Recognition of a SpoVT-AbrB domain protein by a helical minibinder

A tryptophan in the C-terminal tail of the target offers its broad indole ring to an approaching helix. The target is a SpoVT-AbrB domain-containing protein from an Omnitrophica bacterium, and its partner is a three-helix minibinder of 68 residues. All structures and outcomes here are computed rather than measured, so every statement about binding is a prediction.

Target sequence: MPLLRGFSKVDSIRNPVSNGVNEAGVIAIPSNIREQVGLFPGSSVSIKIVKIKDSARWPYIIIHNPEVLPRLSMLQVIMMEGTAELDNEDRLILADNILREIKLESGNRVEIKLVGPKGASWAVIYNRGPNRLTTLQEKMGRLRKNGGGAKKWQIQKWEY

Starting binder sequence: ESYFSYRDLSPNEKRRYRYHMRELRALVAMGPKSAEDREELAQIMFELYVEFQGSDEILRLFQEFRRQ

Structure prediction before any mutation:
């Protein structure tokens, strides 16, 4: 099966509470990714936020079916957990405090990927920023130097 | 069964995967000891796990790393 991914733009909507300044962020989720993670239109969604130690890196938003516990044994570092709603048009509705934690603003573009085994997969959402792979290669190079390795690291350009 | 399958990768994706797996194995074999370096390696492994959409090979390597 080909790798499932999609792209979306963060939008805003008015919150239906009292009239005023209440806004929420929305992110359209590709219908095929929604189906593969076992979510339905209108369902409640579990959210986990993984913050990368380097402050120049965008955090990952993990969304999953509340009734399916993803195998996230690798998530040992920084977590924020919560819930959100998926509306009837496959839009993930995020409260403003969540958007601030992940540093997403209206107009930002995100990539959405399906991750994990069939039957227990989740989706990850992250800001598609420049130089992401270069930063990863630099981190690997630093670790090798810290261990006294003699190998030389070269930055590789990868096609997406 | 995972959505990730090495067989289904394009030639460029296969080269990229082999490159990162070789480097991850070397880093795990080096065995970083400081808490800071161990945390950074764990984050790299998570980022690559996401990049390759749940490779079981990366997950098994992470489990080996955690046992150190």
């Amino acid at each position: 099966m080909p790798l499932l991914r999609g792209f979306s733009k963060v939008d805003s909507i008015r919150n239906p509470v009292s009239n005023g300044v209440n806004e929420a962020g929305v992110i359209a989720i590709p219908s095929n990714i929604r189906e593969q993670v076992g979510l339905f239109p209108g369902s409640s969604v579990s959210i986990k936020i993984v913050k990368i130690k380097d402050s120049a890196r965008w955090p990952y938003i993990i969304i999953h079916n509340p009734e399916v516990l993803p195998r996230l044994s690798m998530l040992q570092v920084i977590m924020m957990e919560g819930t959100a709603e998926l509306d009837n048009e496959d839009r993930l509705i995020l409260a403003d405090n969540i958007l601030r934690e992940i540093k997403l603003e209206s107009g930002n573009r995100v990539e959405i990927k399906l991750v994990g085994p069939k039957g227990a997969s989740w989706a990850v959402i992250y800001n598609r920023g420049p130089n992401r792979l270069t930063t990863l290669q630099e981190k690997m190079g630093r670790l090798r130097k810290n261990g006294g390795g003699a190998k030389k690291w070269q930055i590789q350009k990868w096609e997406y | 069964e995972s959505y990730f399958s090495y067989r289904d990768l394009s030639p460029n994706e296969k080269r990229r995967y082999r490159y990162h797996m070789r480097e991850l194995r070397a880093l795990v074999a080096m065995g970083p000891k400081s808490a800071e370096d161990r945390e950074e390696l764990a984050q790299i492994m998570f980022e690559l796990y996401v990049e390759f959409q749940g490779s079981d090979e990366i997950l098994r390597l992470f489990q080996e790393f955690r046992r150190q």

That tryptophan, W158, lies against binder helix 1. Helix 2 runs from the target helix bearing L136, M140 and L143 to the strand bearing K113, helix 3 meets target M74, and the binder's N-terminus lies beside target K118. Each mutant is compared with the parent sequence, the best design up to that point.

Relative to the starting design, E1L/L48R makes the predicted interaction far weaker. No reliable pose emerges. In the parent, E1 shares a backbone hydrogen bond with target K118, and L48 rests on target L136. A charge at that nonpolar contact is a plausible cause, although the replacements are not separated.

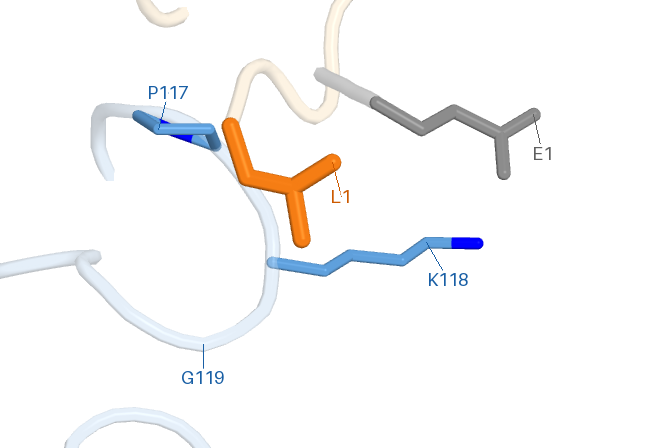
E1L, overlaid on the parent's pose near target P117, K118 and G119, with the old side chain gray, the new one orange and target residues blue. In every panel, a dashed line is a polar contact in that particular model; a bond that most other predictions lack is treated as absent in the text.

Grafting R66Y onto the parent leaves its modelled grip about the same. The arginine has no lasting target contact and the tyrosine only grazes target Q76, so this end of helix 3 seems peripheral. The parent is retained.

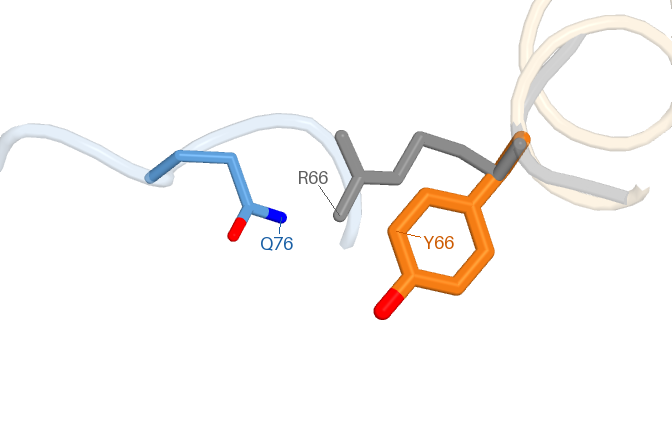
R66Y beside target Q76.

Carrying I44Y/F46M, the binder is expected to bind much as before. The pose moves, however. Y44 keeps target L136 and M140 and trades K139 for L133, while M46 leaves the phenylalanine's nonpolar site among target V50, Y60, M74 and L75 for I52 and S55. Gains and losses may cancel, and neither replacement is kept.

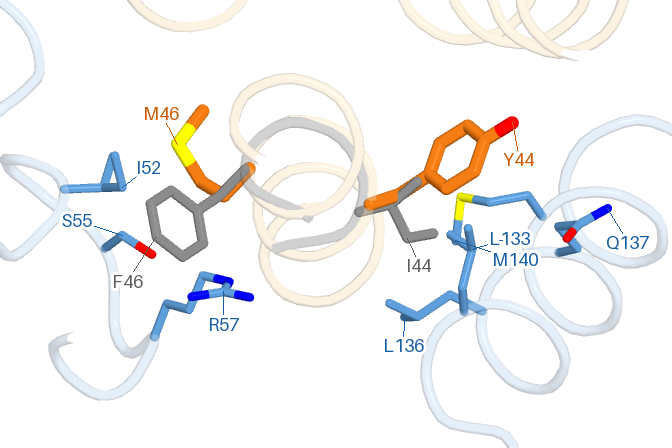
I44Y/F46M near target I52, S55, L133, L136 and M140, with the old binder overlaid on the new pose.

With R16G/E51V, the binder appears in the model to bind far less tightly, and no dependable pose is found. Glycine removes the side chain that lay on target L133 and W158 and tends to destabilize helices. Valine cannot reproduce the salt bridge from E51 to target K113. Either loss could be responsible.

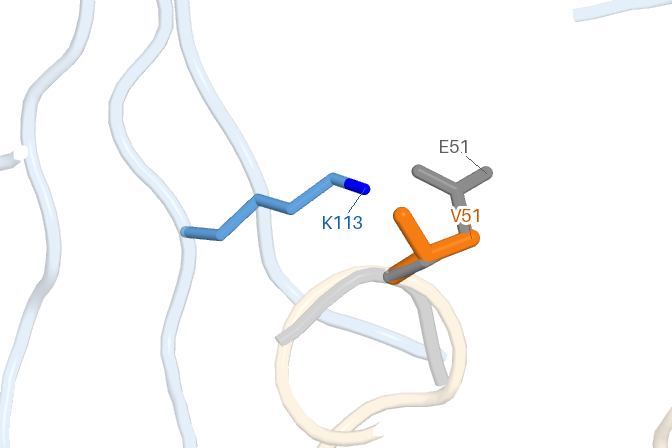
E51V near target K113, overlaid on the parent's pose.

Compared with the parent, E1D/G31R strengthens the predicted interaction. The contacts do not explain why: D1 keeps the backbone hydrogen bond to target K118, and position 31 has no persistent target contact as glycine or arginine. This mutant becomes the parent sequence.

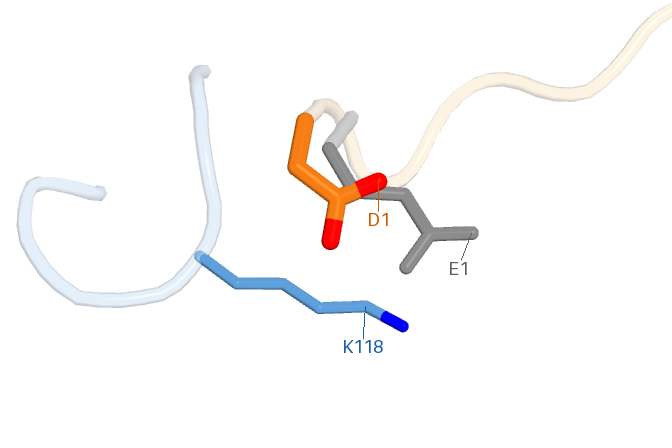
E1D beside target K118.

Introducing I44V/E47A loosens the computed grip. The shorter V44 still meets target K139 and M140 but no longer reaches L136. A47 only brushes the surface and forfeits the glutamate's salt bridges to target R57 and K139. Binder E40 now pairs with K139, apparently without making up the loss, and the mutant is set aside.

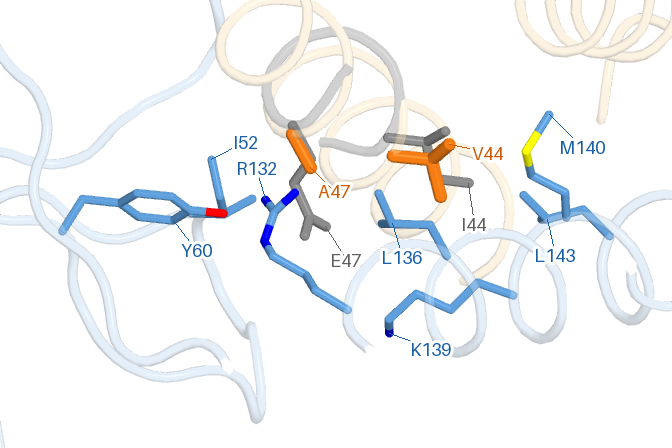
I44V/E47A among target Y60, L136, K139 and M140.

Bearing D1L/F62W, the binder is predicted to bind less readily. L1 loses the backbone hydrogen bond to target K118. W62 lies on target M74 as the phenylalanine did, but binder L59 slips off that methionine. Both mutants with leucine at position 1 have fared poorly, though each has a second replacement. The parent stands.

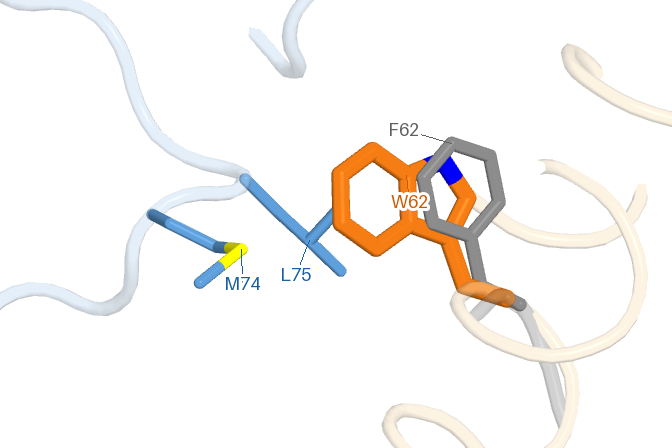
F62W near target M74 and L75, with the old binder overlaid on the new pose.

With L24Y/D37S, modelled binding appears far less tight. L24 rests on target M140, whereas the bulkier tyrosine finds no stable contact. D37 lies against target L143 and hydrogen bonds to N146, while serine merely skims L143. Both helices thus lose some hold on the same target helix, which may account for the drop.

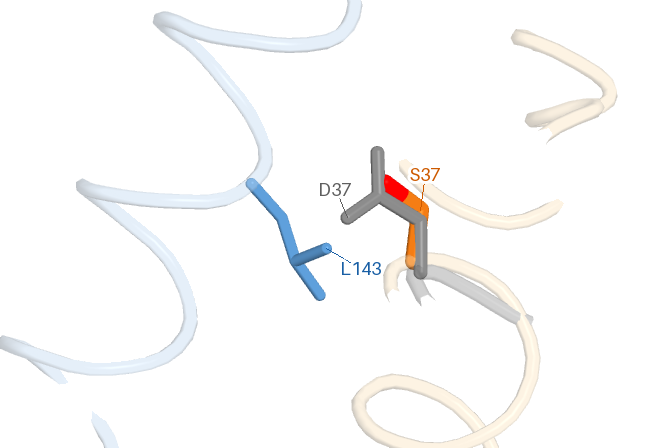
D37S near target L143, with the old binder overlaid on the new pose.

Relative to the parent, Y3V/Q53I makes the computed interaction much weaker. Q53 hydrogen bonds to the backbone of target L4 and L114, which an isoleucine side chain cannot do. The pose shifts, placing I53 on target Y60, V115 and V124. V3 gives up the tyrosine's hydrogen bond to target Q36 and settles on V115, G116 and W122, while binder D1 parts from target K118.

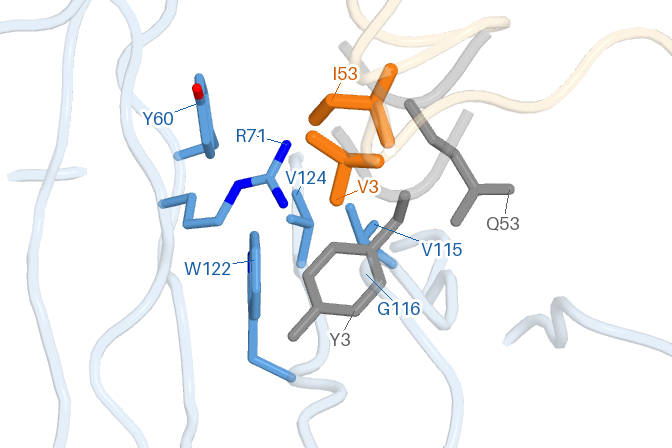
Y3V/Q53I near target Y60, V115, G116, W122 and V124, with the old binder overlaid on the new pose.

Grafting R22P/F46G onto the parent loosens its predicted grip. P22 gains a contact with target W153, where the arginine had no steady partner, but G46 vacates the site formed by target V50, Y60 and M74, and the binder moves. Proline and glycine are both poor helix formers, so the cost may lie in folding as well as packing.

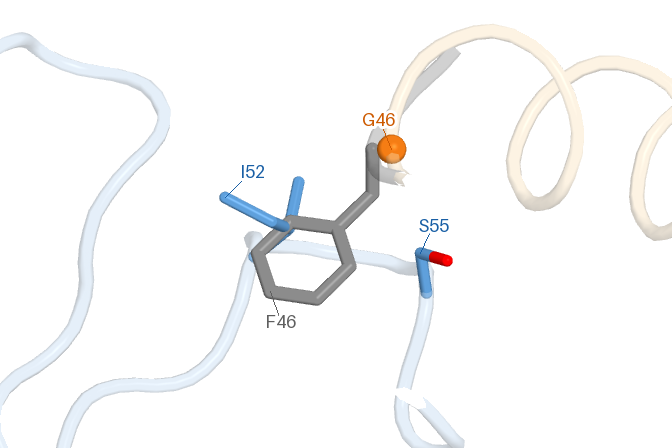
F46G near target I52 and S55, with the old binder overlaid on the new pose.

Carrying Y3V/Q53N, the binder is expected to bind more readily. Asparagine preserves the hydrogen bonds to the backbone of target L4 and L114. V3 nestles against target L4, L114 and K118 and adds a backbone hydrogen bond to G116. This mutant differs from Y3V/Q53I only at position 53, which suggests that an amide there secures the pose. The gain over the parent cannot be divided between the replacements, and both are carried forward.

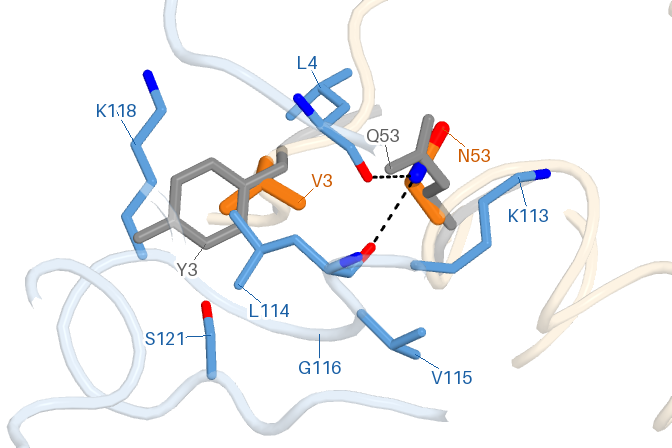
Y3V/Q53N among target L4, L114, G116 and K118.

With Y19F, the model appears to bind about as tightly. Removing the hydroxyl costs a hydrogen bond to target Q137, but the ring stays on Q156 and W158 and also meets Q137 and W153. The ring probably matters more than its hydroxyl. The parent keeps its tyrosine.

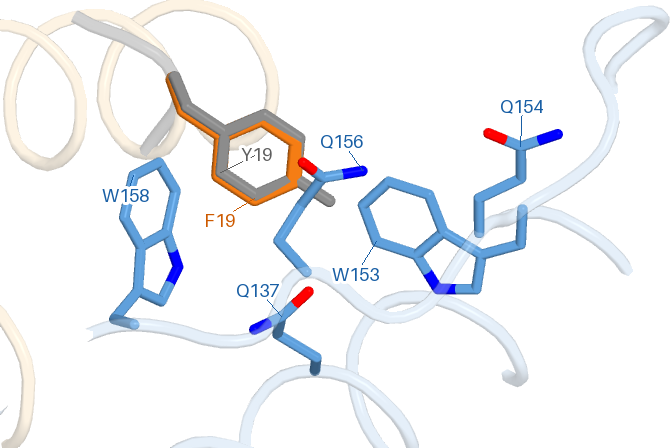
Y19F among target Q137, W153, Q156 and W158.

Set against the parent, V3Q/M30E/E47N makes the predicted interaction far weaker. Q3 gains hydrogen bonds to target Q36 and S121 but leaves L4. E30 exchanges the methionine's packing on target R144 and G147 for a salt bridge to R144. N47 hydrogen bonds to target Y60 and R132 but loses the salt bridge to K139. New polar contacts seem a poor substitute here, though no single replacement can be blamed.

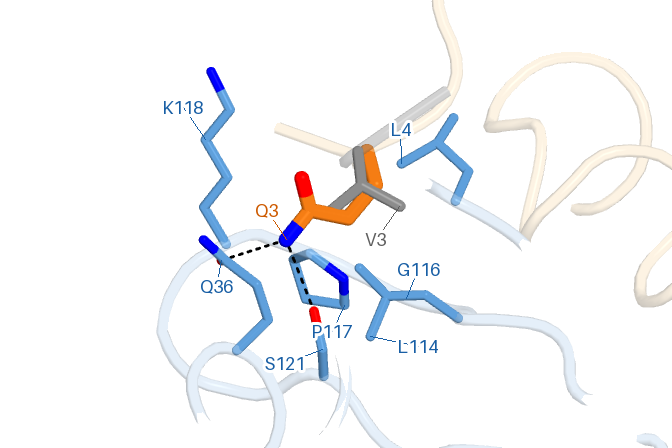
V3Q near target L4, Q36, L114, K118 and S121.

Introducing H20F improves the modelled grip. Histidine makes only glancing contact with target M140, W158 and Y160, whereas phenylalanine sits against L133, Q137, M140 and W158. Binder L24 and L48 also gain contact with M140. As the only replacement, it earns the credit, probably because a larger, nonpolar ring fills this largely hydrophobic recess. It joins the parent sequence.

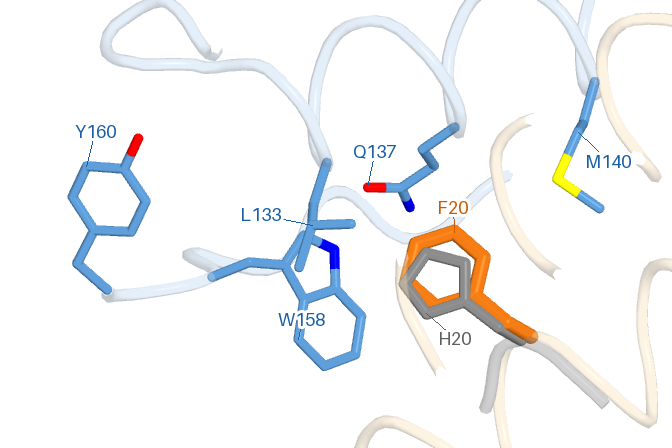
H20F among target L133, Q137, M140 and W158.

Bearing E23K/L59V, the binder is predicted to bind roughly as before. Reversing the charge at position 23 removes the salt bridge to target R144 and the contact with M140, and the lysine lies on W153 instead. V59 rests on target R71, which leucine only grazed. The salt bridge may be dispensable or its loss offset, and the parent is unchanged.

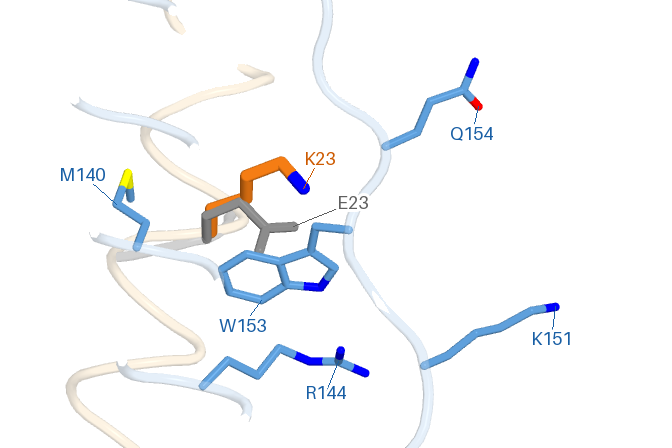
E23K near target M140, R144 and W153.

With Y19F/P32L/L59Y, the binder appears in the prediction to bind more tightly. F19 again gives up the hydrogen bond to target Q137 and adds W153. L32 lightly touches target L143 and G147, where proline had no steady contact. Y59 lies on target R71 and M74, turning a marginal contact into a fuller one. Since Y19F alone was neutral in an earlier parent, the other replacements are likelier sources of the gain, but neither is isolated. All three are kept.

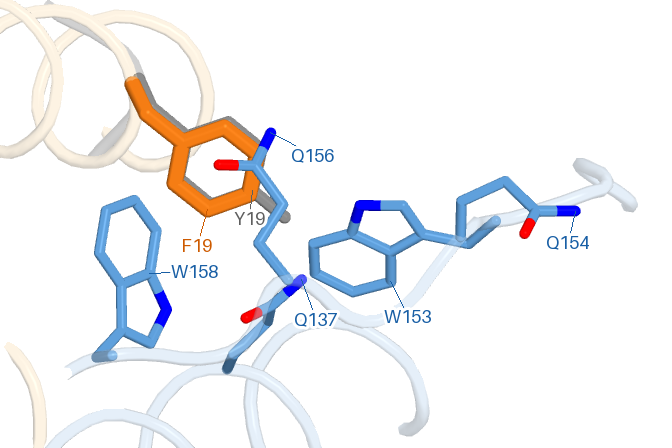
Y19F near target Q137, W153 and W158.

This mutant is the best design overall. It carries E1D/Y3V/Y19F/H20F/G31R/P32L/Q53N/L59Y, has a confidently modelled interface, and is predicted to bind far better than the start.

Final binder sequence: DSVFSYRDLSPNEKRRYRFFMRELRALVAMRLKSAEDREELAQIMFELYVEFNGSDEIYRLFQEFRRQ

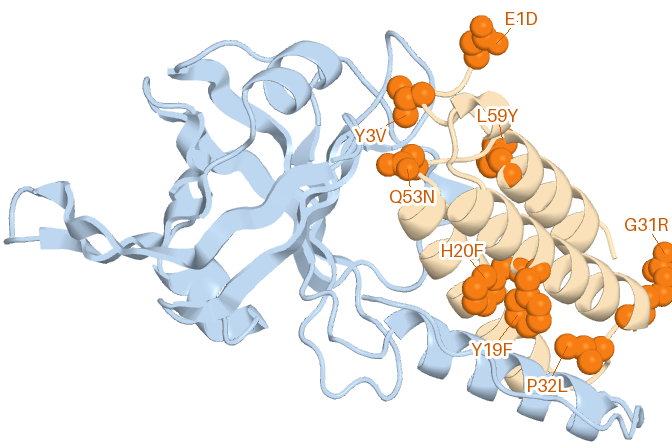
The final complex, with the target pale blue, the binder pale orange and side chains that differ from the start as orange spheres.

The predictions favor broad nonpolar coverage held in register by polar contacts. The clearest preferences are phenylalanine over histidine at binder position 20, against target L133, M140 and W158, and an amide rather than isoleucine at position 53, facing the backbone of target L4 and L114. Position 19 accepts either tyrosine or phenylalanine.

The remaining preferences rest on combined replacements and are less certain. They favor nonpolar side chains at binder positions 24, 44 and 48 along target L136 and M140, and aromatic rings at 46 and 59 around target M74. Acidic residues suit positions 47 and 51, opposite target K139 and K113, and position 37, beside target N146. At the binder's N-terminus, D1 and V3 maintain backbone pairing with target K118 and G116. The models argue against a charge at position 48, leucine at 1, tyrosine at 24, glycine or proline within the helices, and trading established packing or the charge at 47 for new polar contacts.